# Side-chain replacements in a nanobody against a 6-pyruvoyl tetrahydropterin synthase family protein

A helix-borne tryptophan is the landmark of this site on a *Clavibacter michiganensis* protein of the 6-pyruvoyl tetrahydropterin synthase family. Leucines lie nearby, along with loops carrying two glutamates.

Target sequence, possibly a single domain: MLNEQKYAISLVLTLTFHAAHVLEWHPGKCSRLHGHTYKIDVTVEGPLNANGVIADFDVLSPWLYQLLIEPLDHTLLNDLIPNPTAEHIGLHIMSEVEKHELPVTCIRLWETPETSVLVTRN

Starting nanobody: QVQLVESGGGLVQPGGSLRLSCVASGFIIPFYPTNWFRQAPGKEREFVAGVEAYDGSAYYADSVKGRFTVSRDDAKNTVYLQMNSLKPEDTGVYYCKRDKTRYVPDLWGQGTQVTVSS

Structure prediction before any mutation:
């Protein structure tokens, strides 16, 4: 840590995965097996390096995909996450961030184009 | 368990070479800068060399430039310190360190002894 910075800066990477789930308690169609294309924004904080970037996307994106996304992609989420609401899926992903000690500050997960769950680290 | 473990130290004659390894467990090395420090008996730890997060740019203390090379193997989650043209003043315990961030504390390895003598 060389100097205090006037601004905070973050890199946001967007990843997608396809997965199915069942919400058995739900009174509507969500109680049936159904799938979504999930979109997730992963926010990475850090100082700029000598080249003026936090990280190279081509280096960072495959690591995040392998650690956070690949285990969920093309799965039935119920096998991995109890009661896999968007909120519980988001919390699960953040727990994996913490488990791997990744410098990720925030996860935003869209189940539909209009709605998202935001999970932030305190 | 989150840890760093150094290895590769030993006894070597002046002018010789050693390669140190720093293996990380429980976290992914490329996401953080990794620095090598050394400590001679009765002295404080001093910076030797390091590698930046992500792009892996190397940086060195003046006393080792041209003699030491730091590198990172992402597949093995390992940082190396190649030490050439070793001198008696290079003697000490060598530590690798992951610097703290907002969410993680400083992490030090246990160290590996390097002794340069006739």
């Amino acid at each position: 840590m060389l100097n205090e910075q006037k601004y905070a800066i973050s890199l946001v990477l967007t990843l997608t995965f396809h997965a199915a789930h069942v919400l058995e308690w739900h009174p509507g169609k969500c109680s049936r097996l159904h799938g979504h294309t999930y979109k997730i924004d992963v926010t990475v904080e850090g100082p700029l390096n000598a080249n003026g970037v936090i990280a190279d996307f081509d280096v960072l994106s495959p690591w995040l995909y392998q650690l956070l996304i690949e285990p969920l992609d093309h799965t039935l989420l119920n096998d991995l996450i109890p009661n896999p609401t968007a909120e519980h899926i988001g919390l699960h992903i953040m727990s994996e961030v913490e488990k791997h000690e990744l410098p990720v500050t925030c996860i935003r997960l869209w189940e539909t184009p209009e709605t998202s769950v935001l999970v932030t680290r305190n | 368990q989150v840890q760093l473990v150094e290895s590769g130290g030993g006894l070597v004659q002046p002018g010789g070479s050693l390669r140190l390894s720093c293996v990380a467990s429980g976290f992914i090395i490329p996401f953080y800068p990794t620095n090598w420090f050394r400590q001679a008996p009765g002295k404080e730890r001093e910076f030797v060399a390091g590698v930046e997060a992500y792009d892996g740019s190397a940086y060195y203390a003046d006393s080792v430039k041209g003699r030491f090379t730091v590198s990172r193997d992402d597949a093995k989650n390992t940082v190396y310190l190649q030490m050439n043209s070793l001198k008696p003043e290079d003697t000490g315990v060598y530590y690798c360190k992951r610097d703290k961030t907002r969410y993680v504390p400083d992490l030090w390895g246990q160290g590996t002894q390097v002794t340069v003598s006739s």

All structures and outcomes here are computed predictions, not measurements. Numbering is sequential along each chain rather than by an antibody scheme.

Initially, the binder's CDR1 covers target Trp63, CDR2 meets target Asn49 and Ala55, and CDR3 forms salt bridges with target Glu45 and Glu101. Each mutant is made from, and compared with, the best design so far.

## 1. I28Y

Binder Ile28, in CDR1, rests against target Trp63 and Leu67. The predicted affinity class for I28Y is compromised, and Ile28 stays. The mutant cannot be placed reliably on the target, so contacts offer no explanation.

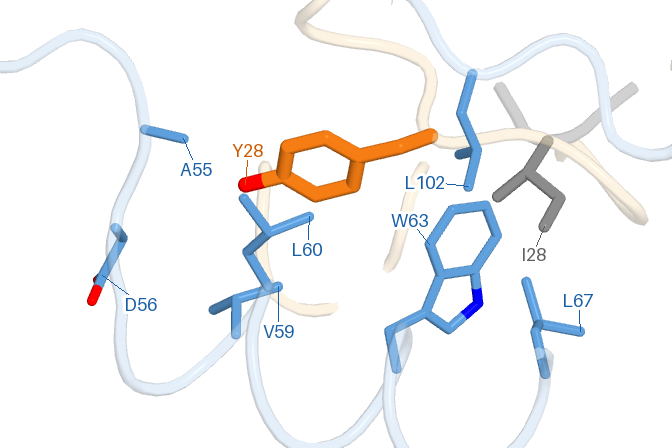
I28Y near target Trp63 and Leu67, with the old side chain gray, the new one orange and target residues blue. Dashes in these pictures mark polar contacts in a single prediction; the text counts only contacts that most of the models share.

## 2. P30Y

Binder Pro30, in CDR1, touches only target Trp63. The P30Y variant is a keeper, predicted to bind far better. Tyr30 spreads across target Val59, Leu60 and Trp63, while binder Tyr54 gains a hydrogen bond to the target Glu45 backbone. The large ring probably covers hydrophobic helix surface beyond proline's reach.

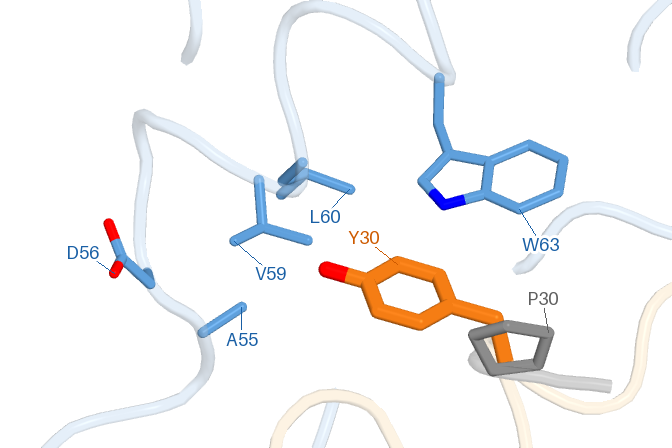
P30Y beside target Val59, Leu60 and Trp63.

## 3. R102Y

Binder Arg102, in CDR3, forms a salt bridge with target Glu45. Against the best design so far, R102Y likely loses heavily on binding and is set aside. Tyr102 only grazes Glu45, although binder Tyr54 gains contact with target Leu60 and binder Tyr103 bonds to the target Arg121 backbone. A neutral ring seems a poor substitute for a positive charge beside this carboxylate.

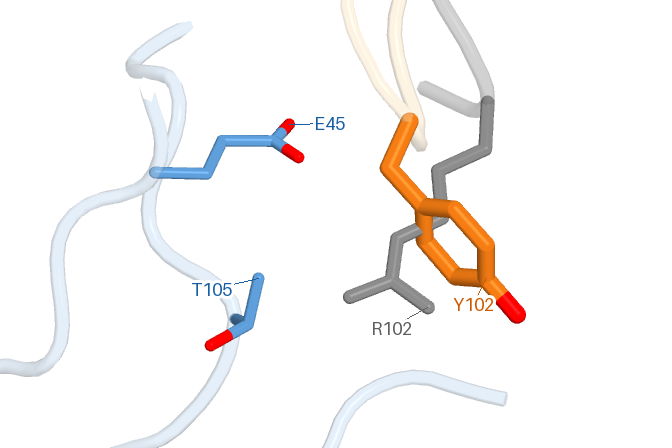
R102Y with target Glu45 and Thr105.

## 4. Y30L

Binder Tyr30 covers target Val59, Leu60 and Trp63. Predicted affinity falls with Y30L, so tyrosine remains. Leucine keeps Val59 and Trp63 but misses Leu60. Binder Phe31 also loses target Leu64, and binder Tyr54 loses target Ile54 and its bond to Glu45. Hydrophobicity alone appears insufficient, and the broader ring may help seat neighboring residues.

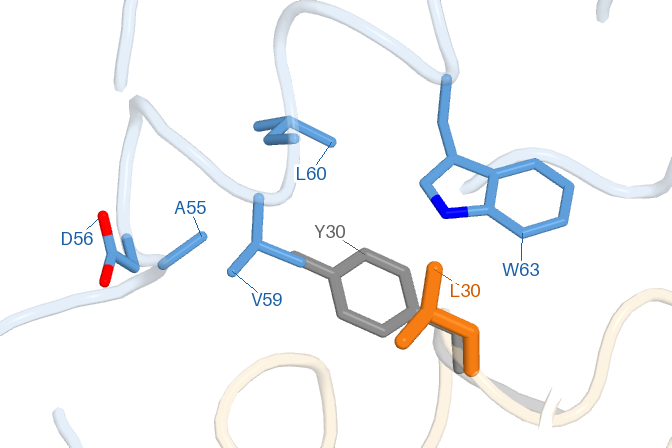
Y30L beside target Val59, Leu60 and Trp63.

## 5. Y30R, R98N and Y103V

Binder Tyr30 lies along the target's Trp63 helix. In CDR3, Arg98 pairs with target Glu101, and Tyr103 leans on target strand residues Thr105 and Arg121. This variant is dropped, as it is predicted to bind far worse. No dependable binding arrangement emerges. Removing two rings and a salt bridge plausibly weakens several anchors, but no single replacement can be blamed.

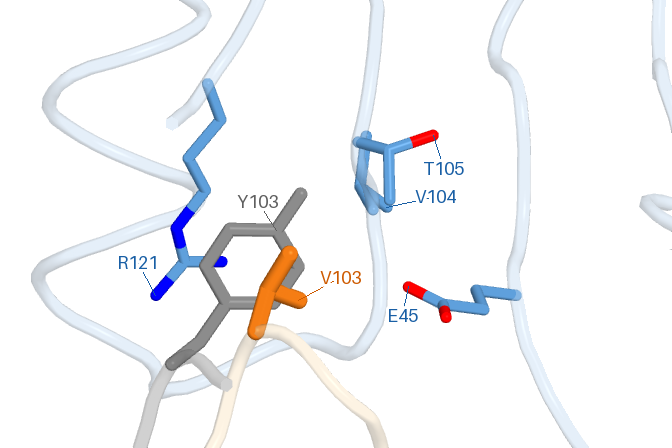
Y103V with target Glu45, Val104, Thr105 and Arg121.

## 6. F31D, Y32K and Y54F

In CDR1, binder Phe31 nestles among target Leu60, Trp63, Leu64, Leu102 and Pro103, while Tyr32 touches target Glu101 and hydrogen-bonds to its backbone. In CDR2, Tyr54 contacts target Ile54 and Ala55 and bonds to the Glu45 backbone. Against the best design so far, the mutant likely loses on binding and is discarded.

Asp31 retains only Pro103, Lys32 keeps the backbone bond, and Phe54 retains only Ala55. Binder Tyr30 trades target Trp63 for Ala55 and Asp56, among other shifts. A carboxylate in a hydrophobic hollow and the missing hydroxyl at position 54 are both plausible costs, but their effects are not separated.

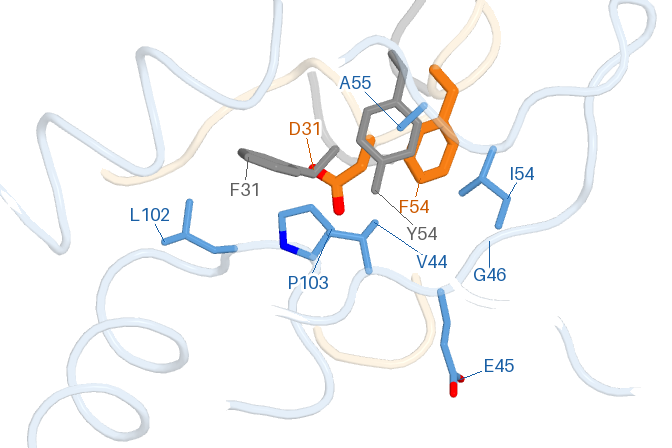
Y54F and F31D with target Glu45, Ile54, Ala55, Leu102 and Pro103.

## 7. Y54H

Binder Tyr54 bridges the target Glu45 backbone and the loop residues Ile54 and Ala55. The predicted affinity class for Y54H is severely compromised, and tyrosine is retained. The mutant has no trustworthy position on the target. Histidine may be too short and polar to provide both the hydrogen bond and the packing.

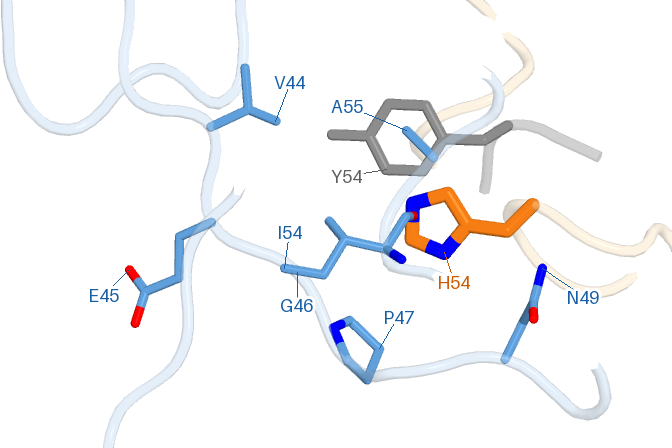
Y54H near target Glu45, Ile54 and Ala55.

## 8. I28Y

Binder Ile28 contacts target Trp63 and Leu67, now in a loop containing Tyr30. The I28Y variant is predicted to bind better and is kept. Tyr28 preserves both contacts and extends to target His100. The same replacement was unfavorable in mutant 1, and the backgrounds differ only at position 30. Tyr30 may steady the loop enough for a second ring to fit.

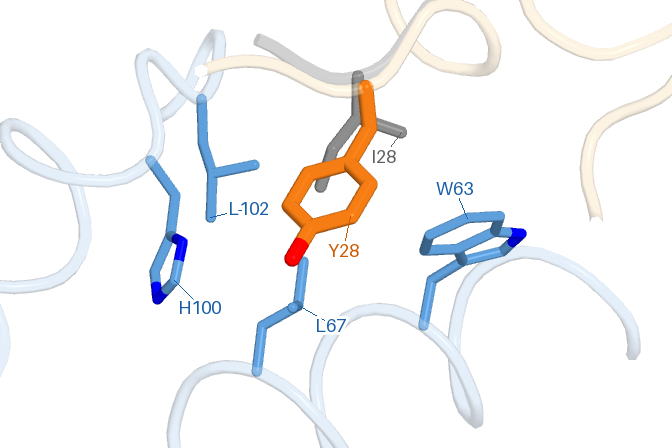
I28Y with target Trp63, Leu67, His100 and Leu102.

## 9. R102F

Binder Arg102 is salt-bridged to target Glu45. Against the best design so far, R102F likely loses on binding, so arginine stays. Phe102 hydrogen-bonds to Glu45 through its own backbone. Binder Tyr32 gains target Pro103 and binder Tyr54 gains target Leu60, but this extra packing apparently cannot offset the lost charge.

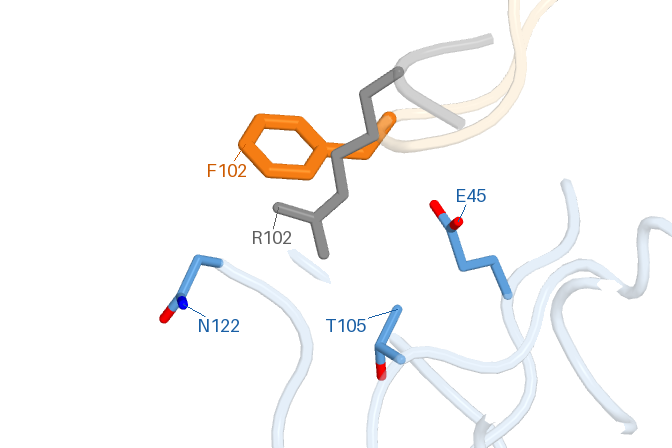
R102F with target Glu45, Thr105 and Asn122.

## 10. Y54N

Binder Tyr54 lies against target Ile54 and Ala55 while bonding to the Glu45 backbone. Predicted affinity drops sharply with Y54N, which is not carried forward. The modelled placement is unreliable. Asparagine can form hydrogen bonds, but it probably lacks the reach and nonpolar surface needed here.

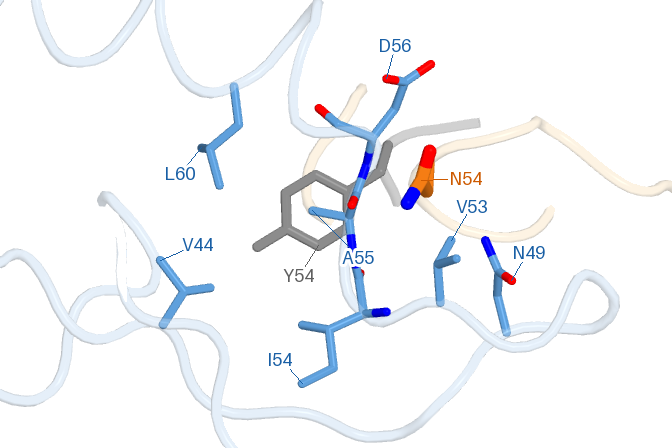
Y54N near target Asn49, Ile54, Ala55 and Leu60.

## 11. I29V, P33A and V104I

Binder Ile29 and Pro33, in CDR1, make no persistent target contact, while binder Val104, in CDR3, touches target Glu101. This variant is a keeper with better predicted binding, and all three replacements go forward. Val29 and Ala33 still lack stable contacts, and Ile104 still meets Glu101. Binder Phe27 now reaches target Glu101, and binder Tyr32 reaches target Pro103. A subtle resettling of the loops could be responsible, though no one replacement can be credited.

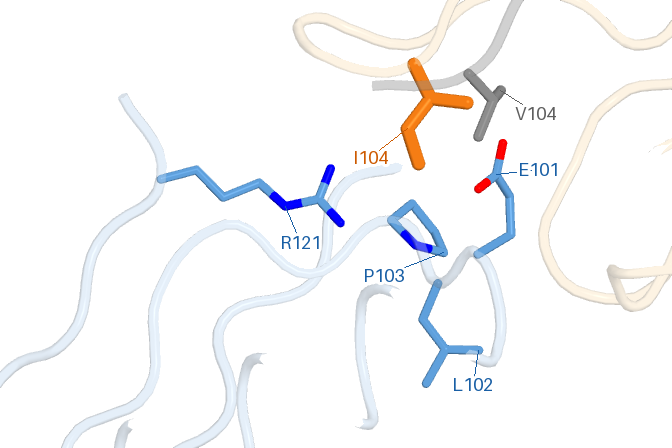
V104I with target Glu101, Leu102, Pro103 and Arg121.

## 12. Y32H

Binder Tyr32 hydrogen-bonds to the target Glu101 backbone and touches Pro103. Against the best design so far, Y32H likely wins on binding and is adopted. His32 keeps the bond but gives up Pro103, and binder Phe27 leaves Glu101. Meanwhile, binder Tyr103 bonds to the target Arg121 backbone and binder Ile104 reaches target Leu102. The smaller ring may let CDR3 settle closer.

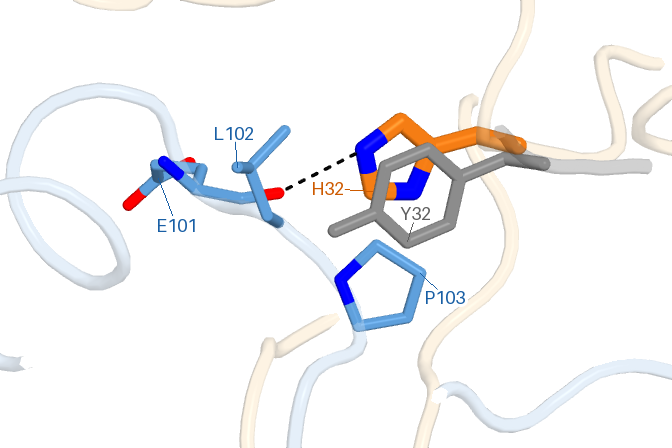
Y32H beside target Glu101, Leu102 and Pro103.

## 13. Y54P

Binder Tyr54 links CDR2 to target Glu45, Ile54 and Ala55. The predicted affinity class for Y54P is severely compromised, and the mutant is rejected. No credible bound arrangement is found. Proline offers neither a long side chain nor a hydrogen-bond donor, and it may also distort the loop.

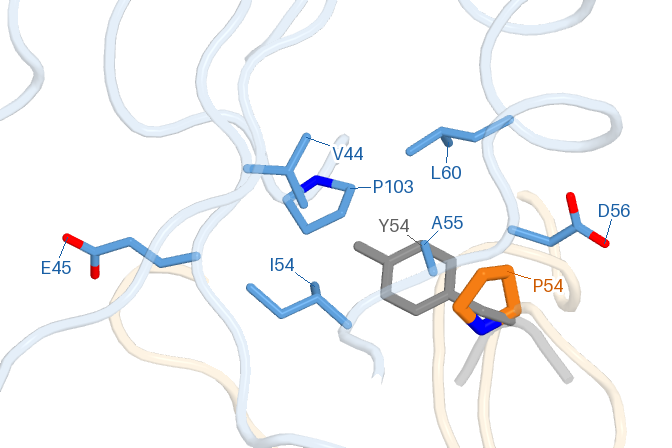
Y54P near target Glu45, Ile54, Ala55 and Leu60.

## 14. R102K

Binder Arg102 pairs with the carboxylate of target Glu45. The R102K variant brings no predicted gain or loss in binding, so arginine remains. Lys102 shows a hydrogen bond from its backbone to Glu45 instead of the salt bridge. Phenylalanine made that bond too yet fared worse, suggesting that a flexible, positive side chain matters more than the exact pairing.

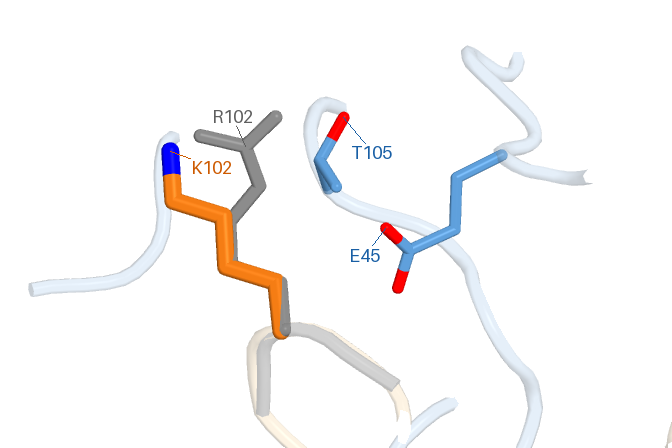
R102K with target Glu45 and Thr105.

## 15. G26V, Y28F and R98E

Binder Gly26, in CDR1, skims target Lys99, His100 and Glu101. Binder Tyr28 contacts target Trp63, Leu67 and His100, and binder Arg98 pairs with Glu101. Against the best design so far, this mutant likely loses heavily on binding and is dropped.

The nanobody docks differently: the Val26 backbone bonds to His100, Phe28 moves onto target Val59, Leu60 and Trp63, and Glu98 holds no stable contact. Repulsion between Glu98 and Glu101 is a reasonable suspect, but it is not tested alone.

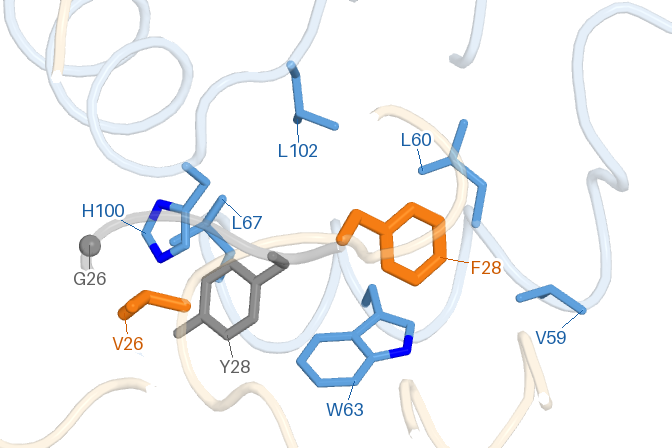
Y28F and G26V with target Val59, Leu60, Trp63, Leu67 and His100.

## 16. Y54L

Binder Tyr54 contacts target Ile54 and Ala55 and bonds to the Glu45 backbone. Predicted affinity declines with Y54L, and tyrosine stays. Leucine keeps only Ala55. Binder His32 gains packing against target Glu101, but framework Val2 loses it, and binder Ile104 loses target Pro103. The penalty is milder than with histidine, asparagine or proline, perhaps because leucine supplies some nonpolar bulk, though no hydrogen bond.

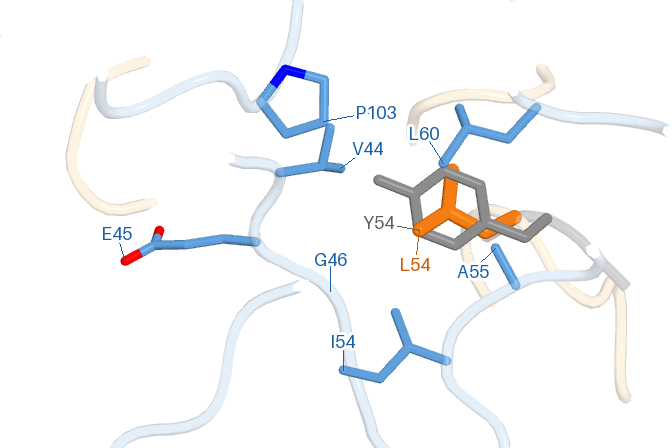
Y54L near target Glu45, Ile54 and Ala55.

## 17. D55E

Binder Asp55, in CDR2, touches and hydrogen-bonds to target Asn49. The D55E variant is predicted to bind about equally well, so aspartate is retained. Glu55 instead bonds to the target Asp56 backbone and contacts Asp56 and Val59. The longer side chain appears to exchange one set of contacts for another of similar value.

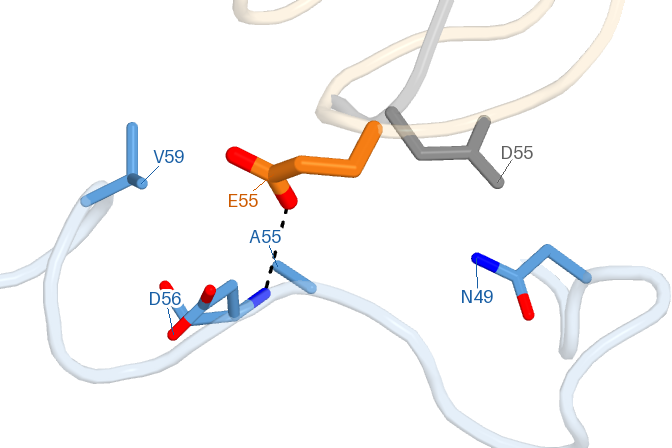
D55E with target Asn49, Ala55, Asp56 and Val59.

## The resulting design

The overall best is mutant 12, which carries I28Y, I29V, P30Y, Y32H, P33A and V104I. It is predicted to bind far better than the starting nanobody, and its interface is modelled with confidence.

Final sequence: QVQLVESGGGLVQPGGSLRLSCVASGFYVYFHATNWFRQAPGKEREFVAGVEAYDGSAYYADSVKGRFTVSRDDAKNTVYLQMNSLKPEDTGVYYCKRDKTRYIPDLWGQGTQVTVSS

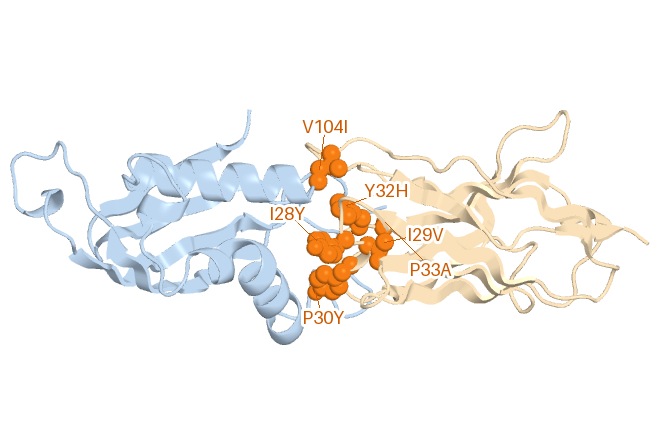
The whole final complex, with the target pale blue, the binder pale orange and side chains that differ from the start as orange spheres.

## What this target wants from a binder

The predictions favor aromatic CDR1 side chains around target Trp63. Binder Tyr30 covers the helix better than proline or leucine, and Tyr28 helps once Tyr30 is present. Binder Phe31 fills the adjoining leucine-rich hollow, although it is never varied alone. At binder position 32, histidine is preferred to tyrosine and keeps the bond to the target Glu101 backbone.

In CDR2, the predictions favor Tyr54, which combines nonpolar packing with a hydrogen bond to the target Glu45 backbone. Position 55 accepts either acidic residue. In CDR3, position 102 needs arginine or lysine near target Glu45. Binder Arg98 pairs with target Glu101, Tyr103 covers target Thr105 and Arg121, and Ile104 lies along the target's Glu101 loop, but these three positions are changed only in combinations.

The predictions argue against smaller side chains at binder positions 30 and 54, neutral rings at 102, and combined replacements that strip away aromatic contacts or the positive charge facing target Glu101.